# Side-chain swaps in a minibinder against a clostridial HAD-IA hydrolase

The target is a HAD-IA family hydrolase from Clostridia, and the sequence used may be one domain of the protein.

Target sequence: MKYRIAIFDMDGTILNTLEDLADTMNYCLRRYGMPERSLNEIKSFVGNGTRRLVEQAVPKGTDAKSIDEIFTTFIQYYKDHCALKTRPYDGIKEVLEKLKDNGILTAVVSNKADYAVKKLCQEYFDGLFDYSVGDKEGIRRKPYPDSLISVIEHFEAKPDEAVYIGDSEVDYQTAQNAGVDVIMVSWGFREEDFLISIGAEKIIHEPKEILKEMGIDSCA

Its binding site combines a loop at R140–Y144, helical surfaces at E169–N177 and D193–I198, and a polar patch around N48, R52 and Q56. The binder, a 92-residue miniprotein, faces this site with helices 1 and 3.

Starting binder: QQQLSPAALLFLMMRMRQRRAFQRYLQRRGATPEQLEQFEQFFREQDEQFERAIREQREQGQQGDEDDDFFQEFYQTFLSRFRRFRQFLRRQ

Co-folded model of the target and the binder:
């Protein structure tokens, strides 16, 4: 077994969070009298952290103070509305159970706020992840490799013993920067042709393929 | 001949990797000479903006966390522009 550790992005990889994020962003936009954004627009803004999502969603030229207020409103609203329509992708829980049964350590790494990562892991994956790191003080956000390296160090492992699973350009770049193998998934917030265009070579289409890529027999 | 900060070097390397990957992608899909010229012009403009960003950071004397934050923000701006550029080429 080459890998001891499987590290997962959250949004667009293990959880389909798009509708709750869009509802929250559009609640904020309505509250501040700004045009709402489509699901496809919001999807394109996800992956670079909450503040970046807000910055991209508001009208061009919105002042920094207004962005700060909208960001604060987003965080407060999302705390109570992050688990309404959010669901695991089909097959993800089965994969995590199989990884656990095979002694593979699992973790989440996300640019989503750390409190939300922990809440959603407990809500949807209680007992299935061994560790999680979201956006928090003292760790630089992806594409800096800090969060991936911190997980590997937490498990007292080496980068070549870990694999990172993600759905976006940020995940691909983070794995490259950390020197960690990466599996890109086609079911998330980016189209497969886009993933090919950024240089991704290992693209999978169903969660059970993670087991195959890790050399684990996924018996019917 | 001033050395690049660790943050600037990281984001330069990431941009270079994305340029190479997208160039290979365009070649495999039979991009027209016009599309390849537009690709080269886009990256030439981004290189100029990156060089200006480096000079501005040096003139302000920013280091450490401020330098990290600046180049991370600069890179996010590049990614947004590059995404729009990719969409523009697909519509041709």
């Amino acid at each position: 077994m080459k890998y001891r550790i499987a590290i997962f992005d959250m949004d667009g990889t293990i959880l389909n969070t798009l509708e709750d994020l869009a509802d929250t962003m559009n609640y904020c936009l309505r509250r501040y009298g700004m045009p709402e954004r489509s699901l496809n627009e919001i999807k394109s803004f996800v992956g670079n952290g909450t503040r970046r999502l807000v910055e991209q969603a508001v009208p061009k030229g919105t002042d920094a103070k207004s962005i700060d207020e909208i960001f604060t409103t987003f965080i407060q609203y999302y705390k109570d509305h992050c688990a309404l329509k959010t669901r695991p992708y089909d097959g993800i829980k089965e994969v995590l159970e199989k990884l656990k049964d095979n002694g593979i350590l699992t973790a989440v790494v996300s640019n989503k706020a750390d409190y939300a990562v922990k809440k959603l892991c407990q809500e949807y994956f209680d007992g299935l992840f061994d560790y999680s790191v979201g956006d928090k003080e003292g760790i630089r956000r992806k594409p800096y490799p800090d969060s991936l390296i911190s997980v590997i160090e937490h498990f007292e492992a080496k980068p070549d013993e870990a694999v990172y699973i993600g759905d976006s350009e940020v995940d691909y770049q983070t794995a490259q920067n950390a020197g960690v193998d990466v599996i890109m998934v086609s079911w998330g917030f980016r189209e497969e042709d886009f993933l090919i265009s950024i240089g991704a070579e290992k693209i999978i289409h169903e969660p059970k393929e993670i087991l195959k890529e890790m050399g684990i027999d996924s018996c019917a | 001949q001033q050395q690049l900060s660790p943050a600037a070097l990281l984001f330069l390397m990431m941009r270079m990797r994305q340029r190479r990957a997208f160039q290979r992608y365009l070649q495999r899909r039979g991009a027209t000479p016009e599309q390849l010229e537009q690709f080269e012009q886009f990256f030439r403009e981004q290189d100029e903006q990156f060089e200006r960003a480096i000079r501005e950071q040096r003139e302000q004397g920013q280091q450490g966390d401020e330098d990290d934050d600046f180049f991370q923000e600069f890179y996010q701006t590049f990614l947004s522009r590059f995404r729009r550029f990719r969409q523009f080429l697909r519509r041709q």

Each step modifies the template, the best design so far, and is compared with it. All structures are predicted, and every effect comes from comparing modelled interfaces rather than from measurement. Residues below belong to the binder unless assigned to the target.

## Step 1: A7I/S80N

A7I/S80N ranks far worse and yields no reliable pose. In the template, A7 on helix 1 grazes target Y144, while S80 on helix 3 hydrogen-bonds to target Q56. Branched isoleucine may crowd the tyrosine, or asparagine may misplace the bond.

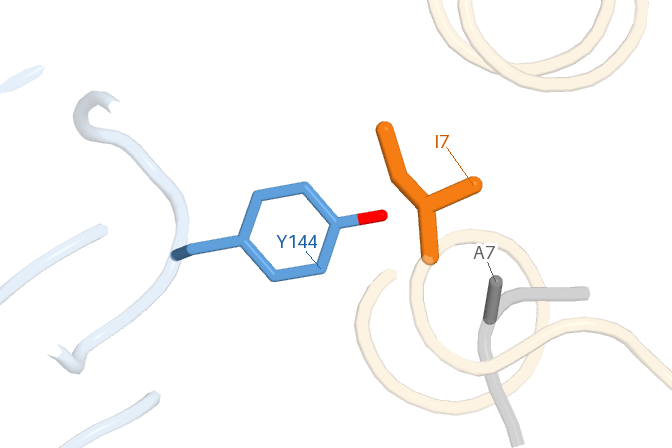
A7I beside target Y144, with the old side chain gray, the new one orange and target residues blue. In every panel, a dashed line is a polar contact in that particular model; the text counts only contacts that most of the models share.

## Step 2: Q18L/F22L

Q18L/F22L is predicted to impair binding severely, leaving the pose uncertain. On helix 1, Q18 lightly touches target Q173 and F22 rests against target S197. The leucines remove both an amide and an aromatic face, and either loss could matter.

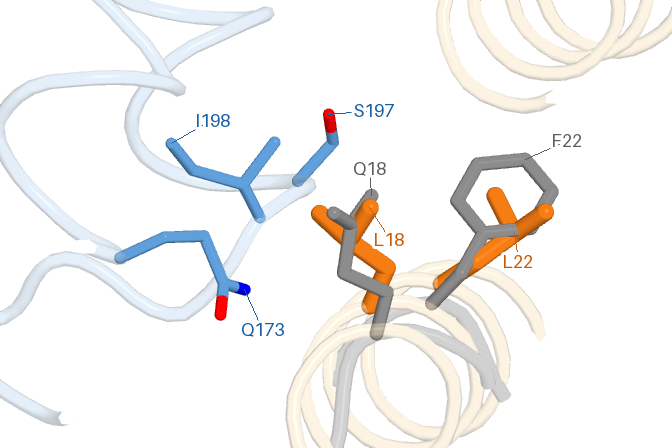
Q18L/F22L laid onto the template's pose, near target Q173, S197 and I198.

## Step 3: L10M/R90K

L10M/R90K ranks better and becomes the template. M10 packs against target Y144 and N177 as leucine did, and position 90 on helix 3 still only brushes target D193. Q72 loses its hydrogen bond to the backbone of target R141. Flexible methionine may fit more comfortably, but the contacts do not explain the gain.

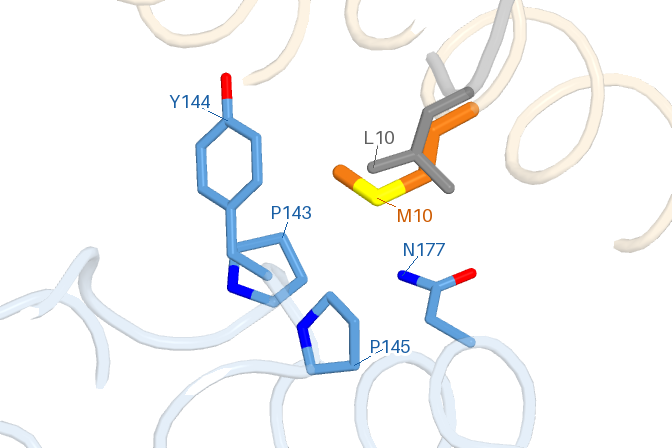
L10M beside target P143, Y144, P145 and N177.

## Step 4: Q18K/Q72N/Y75E

With Q18K/Q72N/Y75E, the design ranks far worse and adopts a different pose. K18 leaves target Q173 and I198 to pack against target S197. On helix 3, the shorter N72 loses glutamine's light contact with the target's R141–Y144 loop, and E75 grazes target S197 where tyrosine grazed target Q173. The new charges may disfavor the original placement.

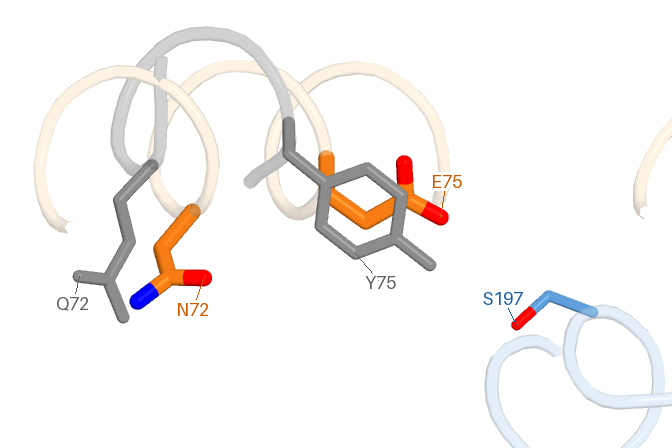
Q72N/Y75E near target S197, with the old binder laid onto the new pose.

## Step 5: F22W/R29E/E73D

A large drop in predicted binding follows F22W/R29E/E73D. W22 keeps the packing against target S197, and D73 on helix 3, like glutamate, lies near the similarly charged target E55. The clearest change is on helix 1, where R29 formed a salt bridge with target D193 and E29 has no stable partner. Charge reversal is a plausible cause, though it is not isolated.

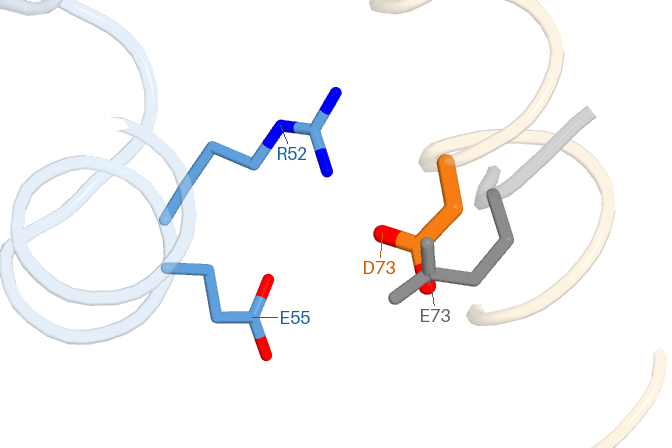
E73D near target R52 and E55.

## Step 6: F11Q/R17A/R29E

F11Q/R17A/R29E ranks far below the template, with no dependable pose. The swaps remove helix 1 groups of different kinds: the F11 ring lying on target P143 and Y144, the R17 side chain hydrogen-bonding to target Q173, Q176 and N177, and the R29 charge paired with target D193. Their separate costs are unknown.

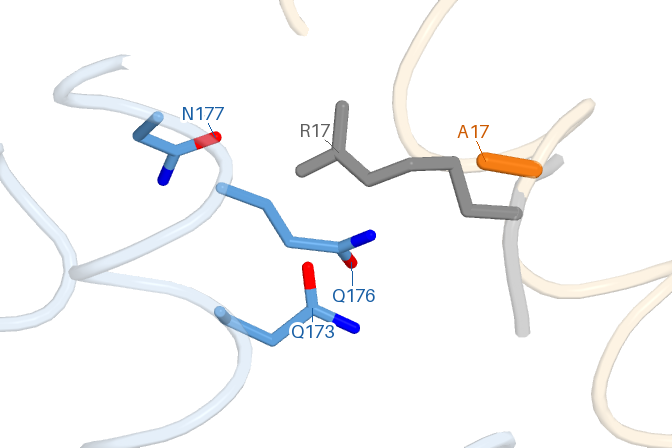
R17A laid onto the template's pose, facing target Q173, Q176 and N177.

## Step 7: A7L/Q72R

A7L/Q72R is predicted to impair binding greatly, and its placement is unresolved. A7 now packs against target Y144 in the template, so leucine may lack room. Arginine at 72 would bring positive charge toward target R141 and K142, which glutamine touches lightly. Crowding and repulsion are both possible.

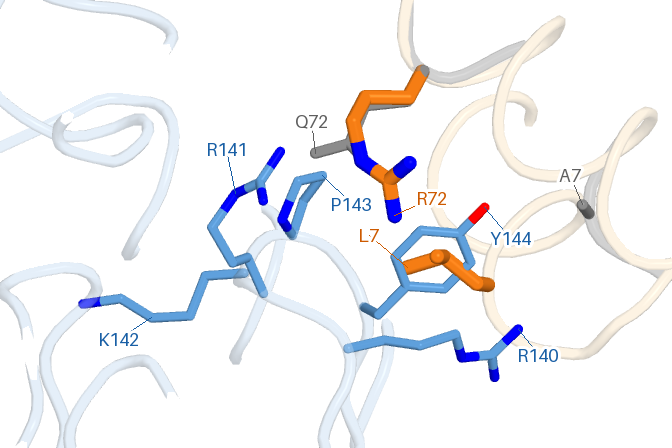
A7L/Q72R laid onto the template's pose, along target R140–Y144.

## Step 8: A21S/R83V

A21S/R83V also ranks far worse, without a trustworthy pose. A21 on helix 1 packs against target I198, a nonpolar contact that may suit serine poorly. R83 on helix 3, although near the positive target R190, forms a salt bridge with target E169 that valine cannot replace.

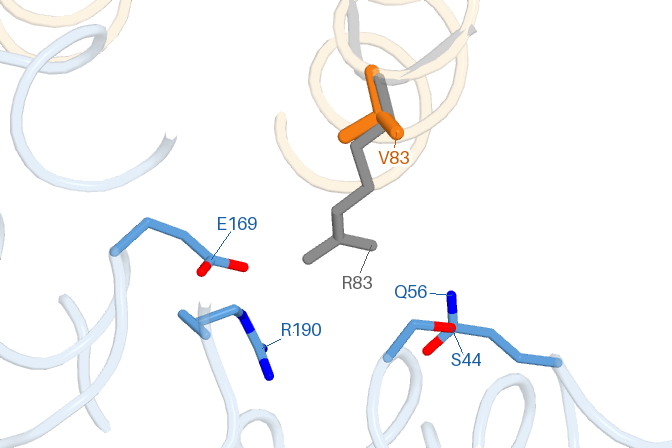
R83V laid onto the template's pose, near target E169 and R190.

## Step 9: Y75W/R86H

Y75W/R86H is predicted to improve binding and is carried forward. The larger W75 ring packs against target Q173, which tyrosine only skimmed. On helix 3, H86 retains packing on target F194, trades arginine's salt bridge with target D193 for a hydrogen bond, and loses the bond to target S197.

Elsewhere, Q18 hydrogen-bonds to target Q173, F82 packs on target I198, and R83 on target F194. Fuller packing may outweigh the lost polar contacts, although neither swap can be credited alone.

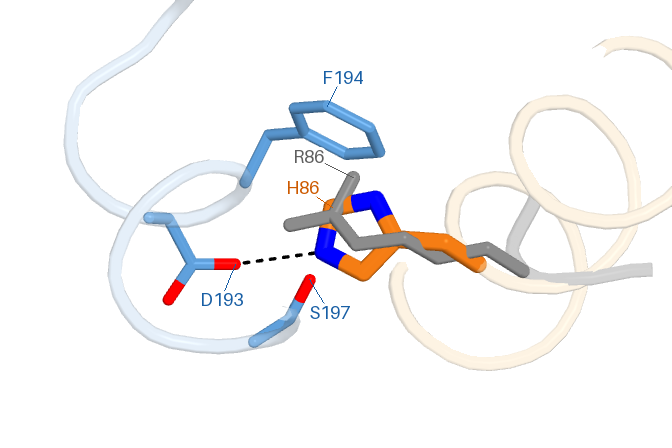
R86H beside target D193, F194 and S197.

## Step 10: L12A/R29K/L79M

The L12A/R29K/L79M variant ranks better and replaces the template. Position 12 on helix 1 has no lasting target contact in either form. K29 preserves the salt bridge with target D193, and M79 on helix 3 packs against target E169 as leucine did. Q72 regains its bond to the backbone of target R141, while Q18 exchanges its bond to target Q173 for packing on target I198. These adjustments may underlie the gain.

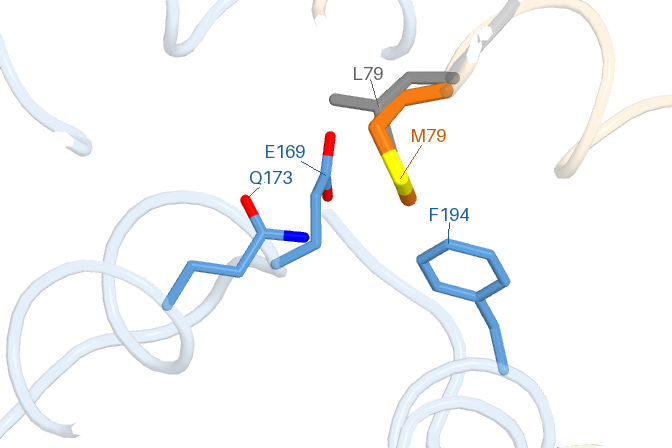
L79M near target E169, Q173 and F194.

## Step 11: Q72A/E73D

Q72A/E73D ranks level with the template, which is retained. Alanine gives up the Q72 hydrogen bonds to the backbone of target R141 and K142, and most of its packing on target P143 and Y144. D73, still near target E55, gains salt bridges with target R52 and R141. D69 also pairs with target R141, and Q76 hydrogen-bonds to target R52 and Q56. The gains and losses may cancel.

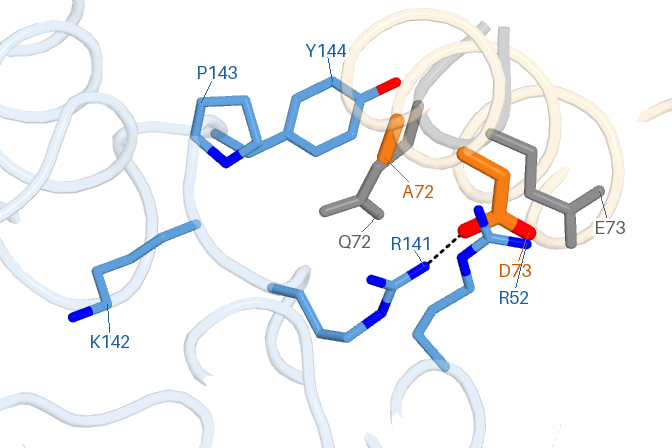
Q72A/E73D beside target R52 and R141–Y144.

## Step 12: L36F/Q72A/E73D

L36F/Q72A/E73D leaves predicted binding essentially unchanged and is not adopted. Positions 72 and 73 repeat the exchange of backbone hydrogen bonds for salt bridges, although Q76 stops packing on target R52. Neither leucine nor phenylalanine at 36, on helix 2, steadily contacts the target, consistent with this swap adding little.

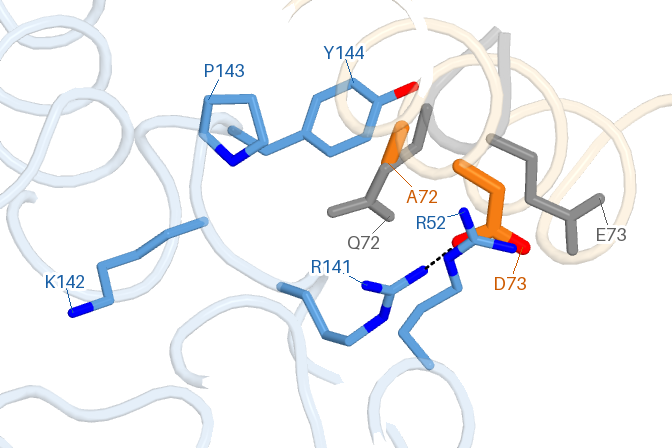
Q72A/E73D in the L36F variant, beside target R52 and R141–Y144.

## Step 13: M14V/E73D

M14V/E73D ranks about the same, so the template stays. On helix 1, M14 spans target P143, Q173 and N177, whereas the shorter valine reaches only target Q173. R17 also loses its bonds to target Q176 and N177, and D73 merely grazes target R52. New contacts from W75 to target P143 and from Q72 to target R141 may compensate.

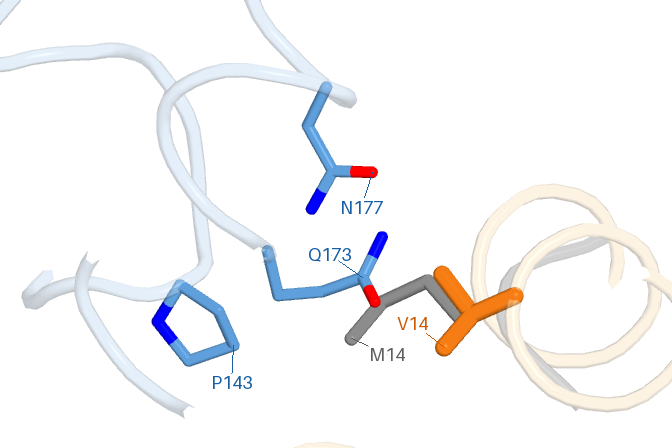
M14V near target P143, Q173 and N177.

## Step 14: R52A/I54V

R52A/I54V makes no appreciable difference to the ranking and is set aside. Both positions lie on the binder's helix 2 and lack stable target contacts before and after, which probably explains why smaller side chains are tolerated.

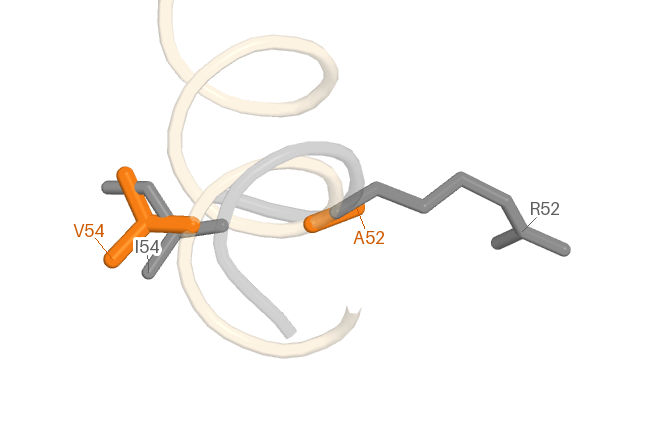
R52A/I54V on the binder, with no target residue close enough to draw.

## Step 15: Q76N/Q87A

Predicted binding holds steady with Q76N/Q87A, and the template is kept. N76 preserves glutamine's packing on target N48 and R52 and adds a backbone hydrogen bond with the latter, perhaps offset by Q72 losing its bond to the backbone of target R141. Position 87, also on helix 3, stays out of regular contact.

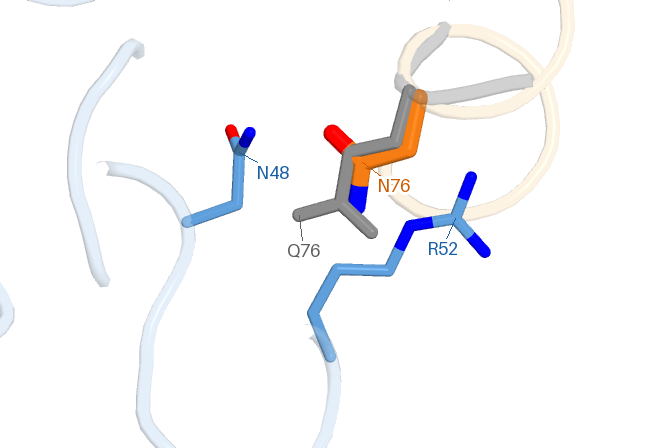
Q76N beside target N48 and R52.

## Step 16: F22W/Q72H/Q76Y

F22W/Q72H/Q76Y ranks worse and is not retained. W22 adds a hydrogen bond to the backbone of target S197. H72 still bonds to target R141 and K142 but no longer packs on target P143. Y76 extends the packing at its position to target Q56, and E73 gains a salt bridge with target R52. These contacts do not account for the decline, though the bulkier rings may fit less comfortably.

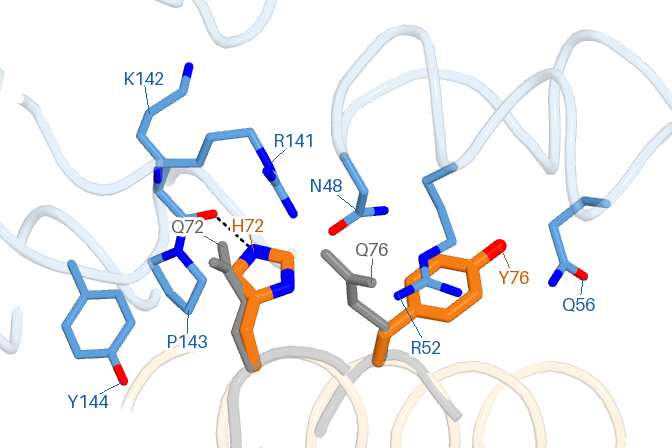
Q72H/Q76Y near target N48, R52, Q56 and R141–Y144.

## The resulting design

The best design comes from step 10 and carries L10M/L12A/R29K/Y75W/L79M/R86H/R90K. It ranks far better than the starting binder, and its interface is predicted with confidence.

Final binder: QQQLSPAALMFAMMRMRQRRAFQRYLQRKGATPEQLEQFEQFFREQDEQFERAIREQREQGQQGDEDDDFFQEFWQTFMSRFRRFHQFLKRQ

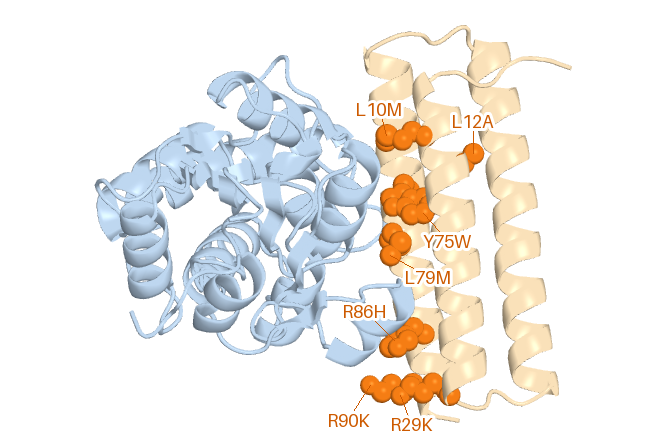
The final complex, with the target pale blue, the binder pale orange and the changed side chains as orange spheres.

## What the target wants from a binder

The predictions favor nonpolar packing around target P143 and Y144, supplied by a small A7, a flexible M10 and an aromatic F11. Around target F194, S197 and I198, they favor A21 and the rings of F22, Y25, F82 and H86. W75 covers target Q173, and M79 lies against target E169.

Polar contacts complement this packing: R17 bonds to target Q176 and N177, a positive residue at 29 pairs with target D193, R83 with target E169, and D68 with target R140. Q72 bonds to the target loop's backbone, although alanine is tolerated alongside D73. Valine at 14, asparagine at 76 and the tested helix 2 swaps also appear acceptable.

The predictions argue against bulk at 7, negative charge at 29 or 75, replacing F22, and removing F11, R17 or R83. Because these swaps were always combined with others, each caution remains an inference. Additional contacts alone do not ensure better predicted binding.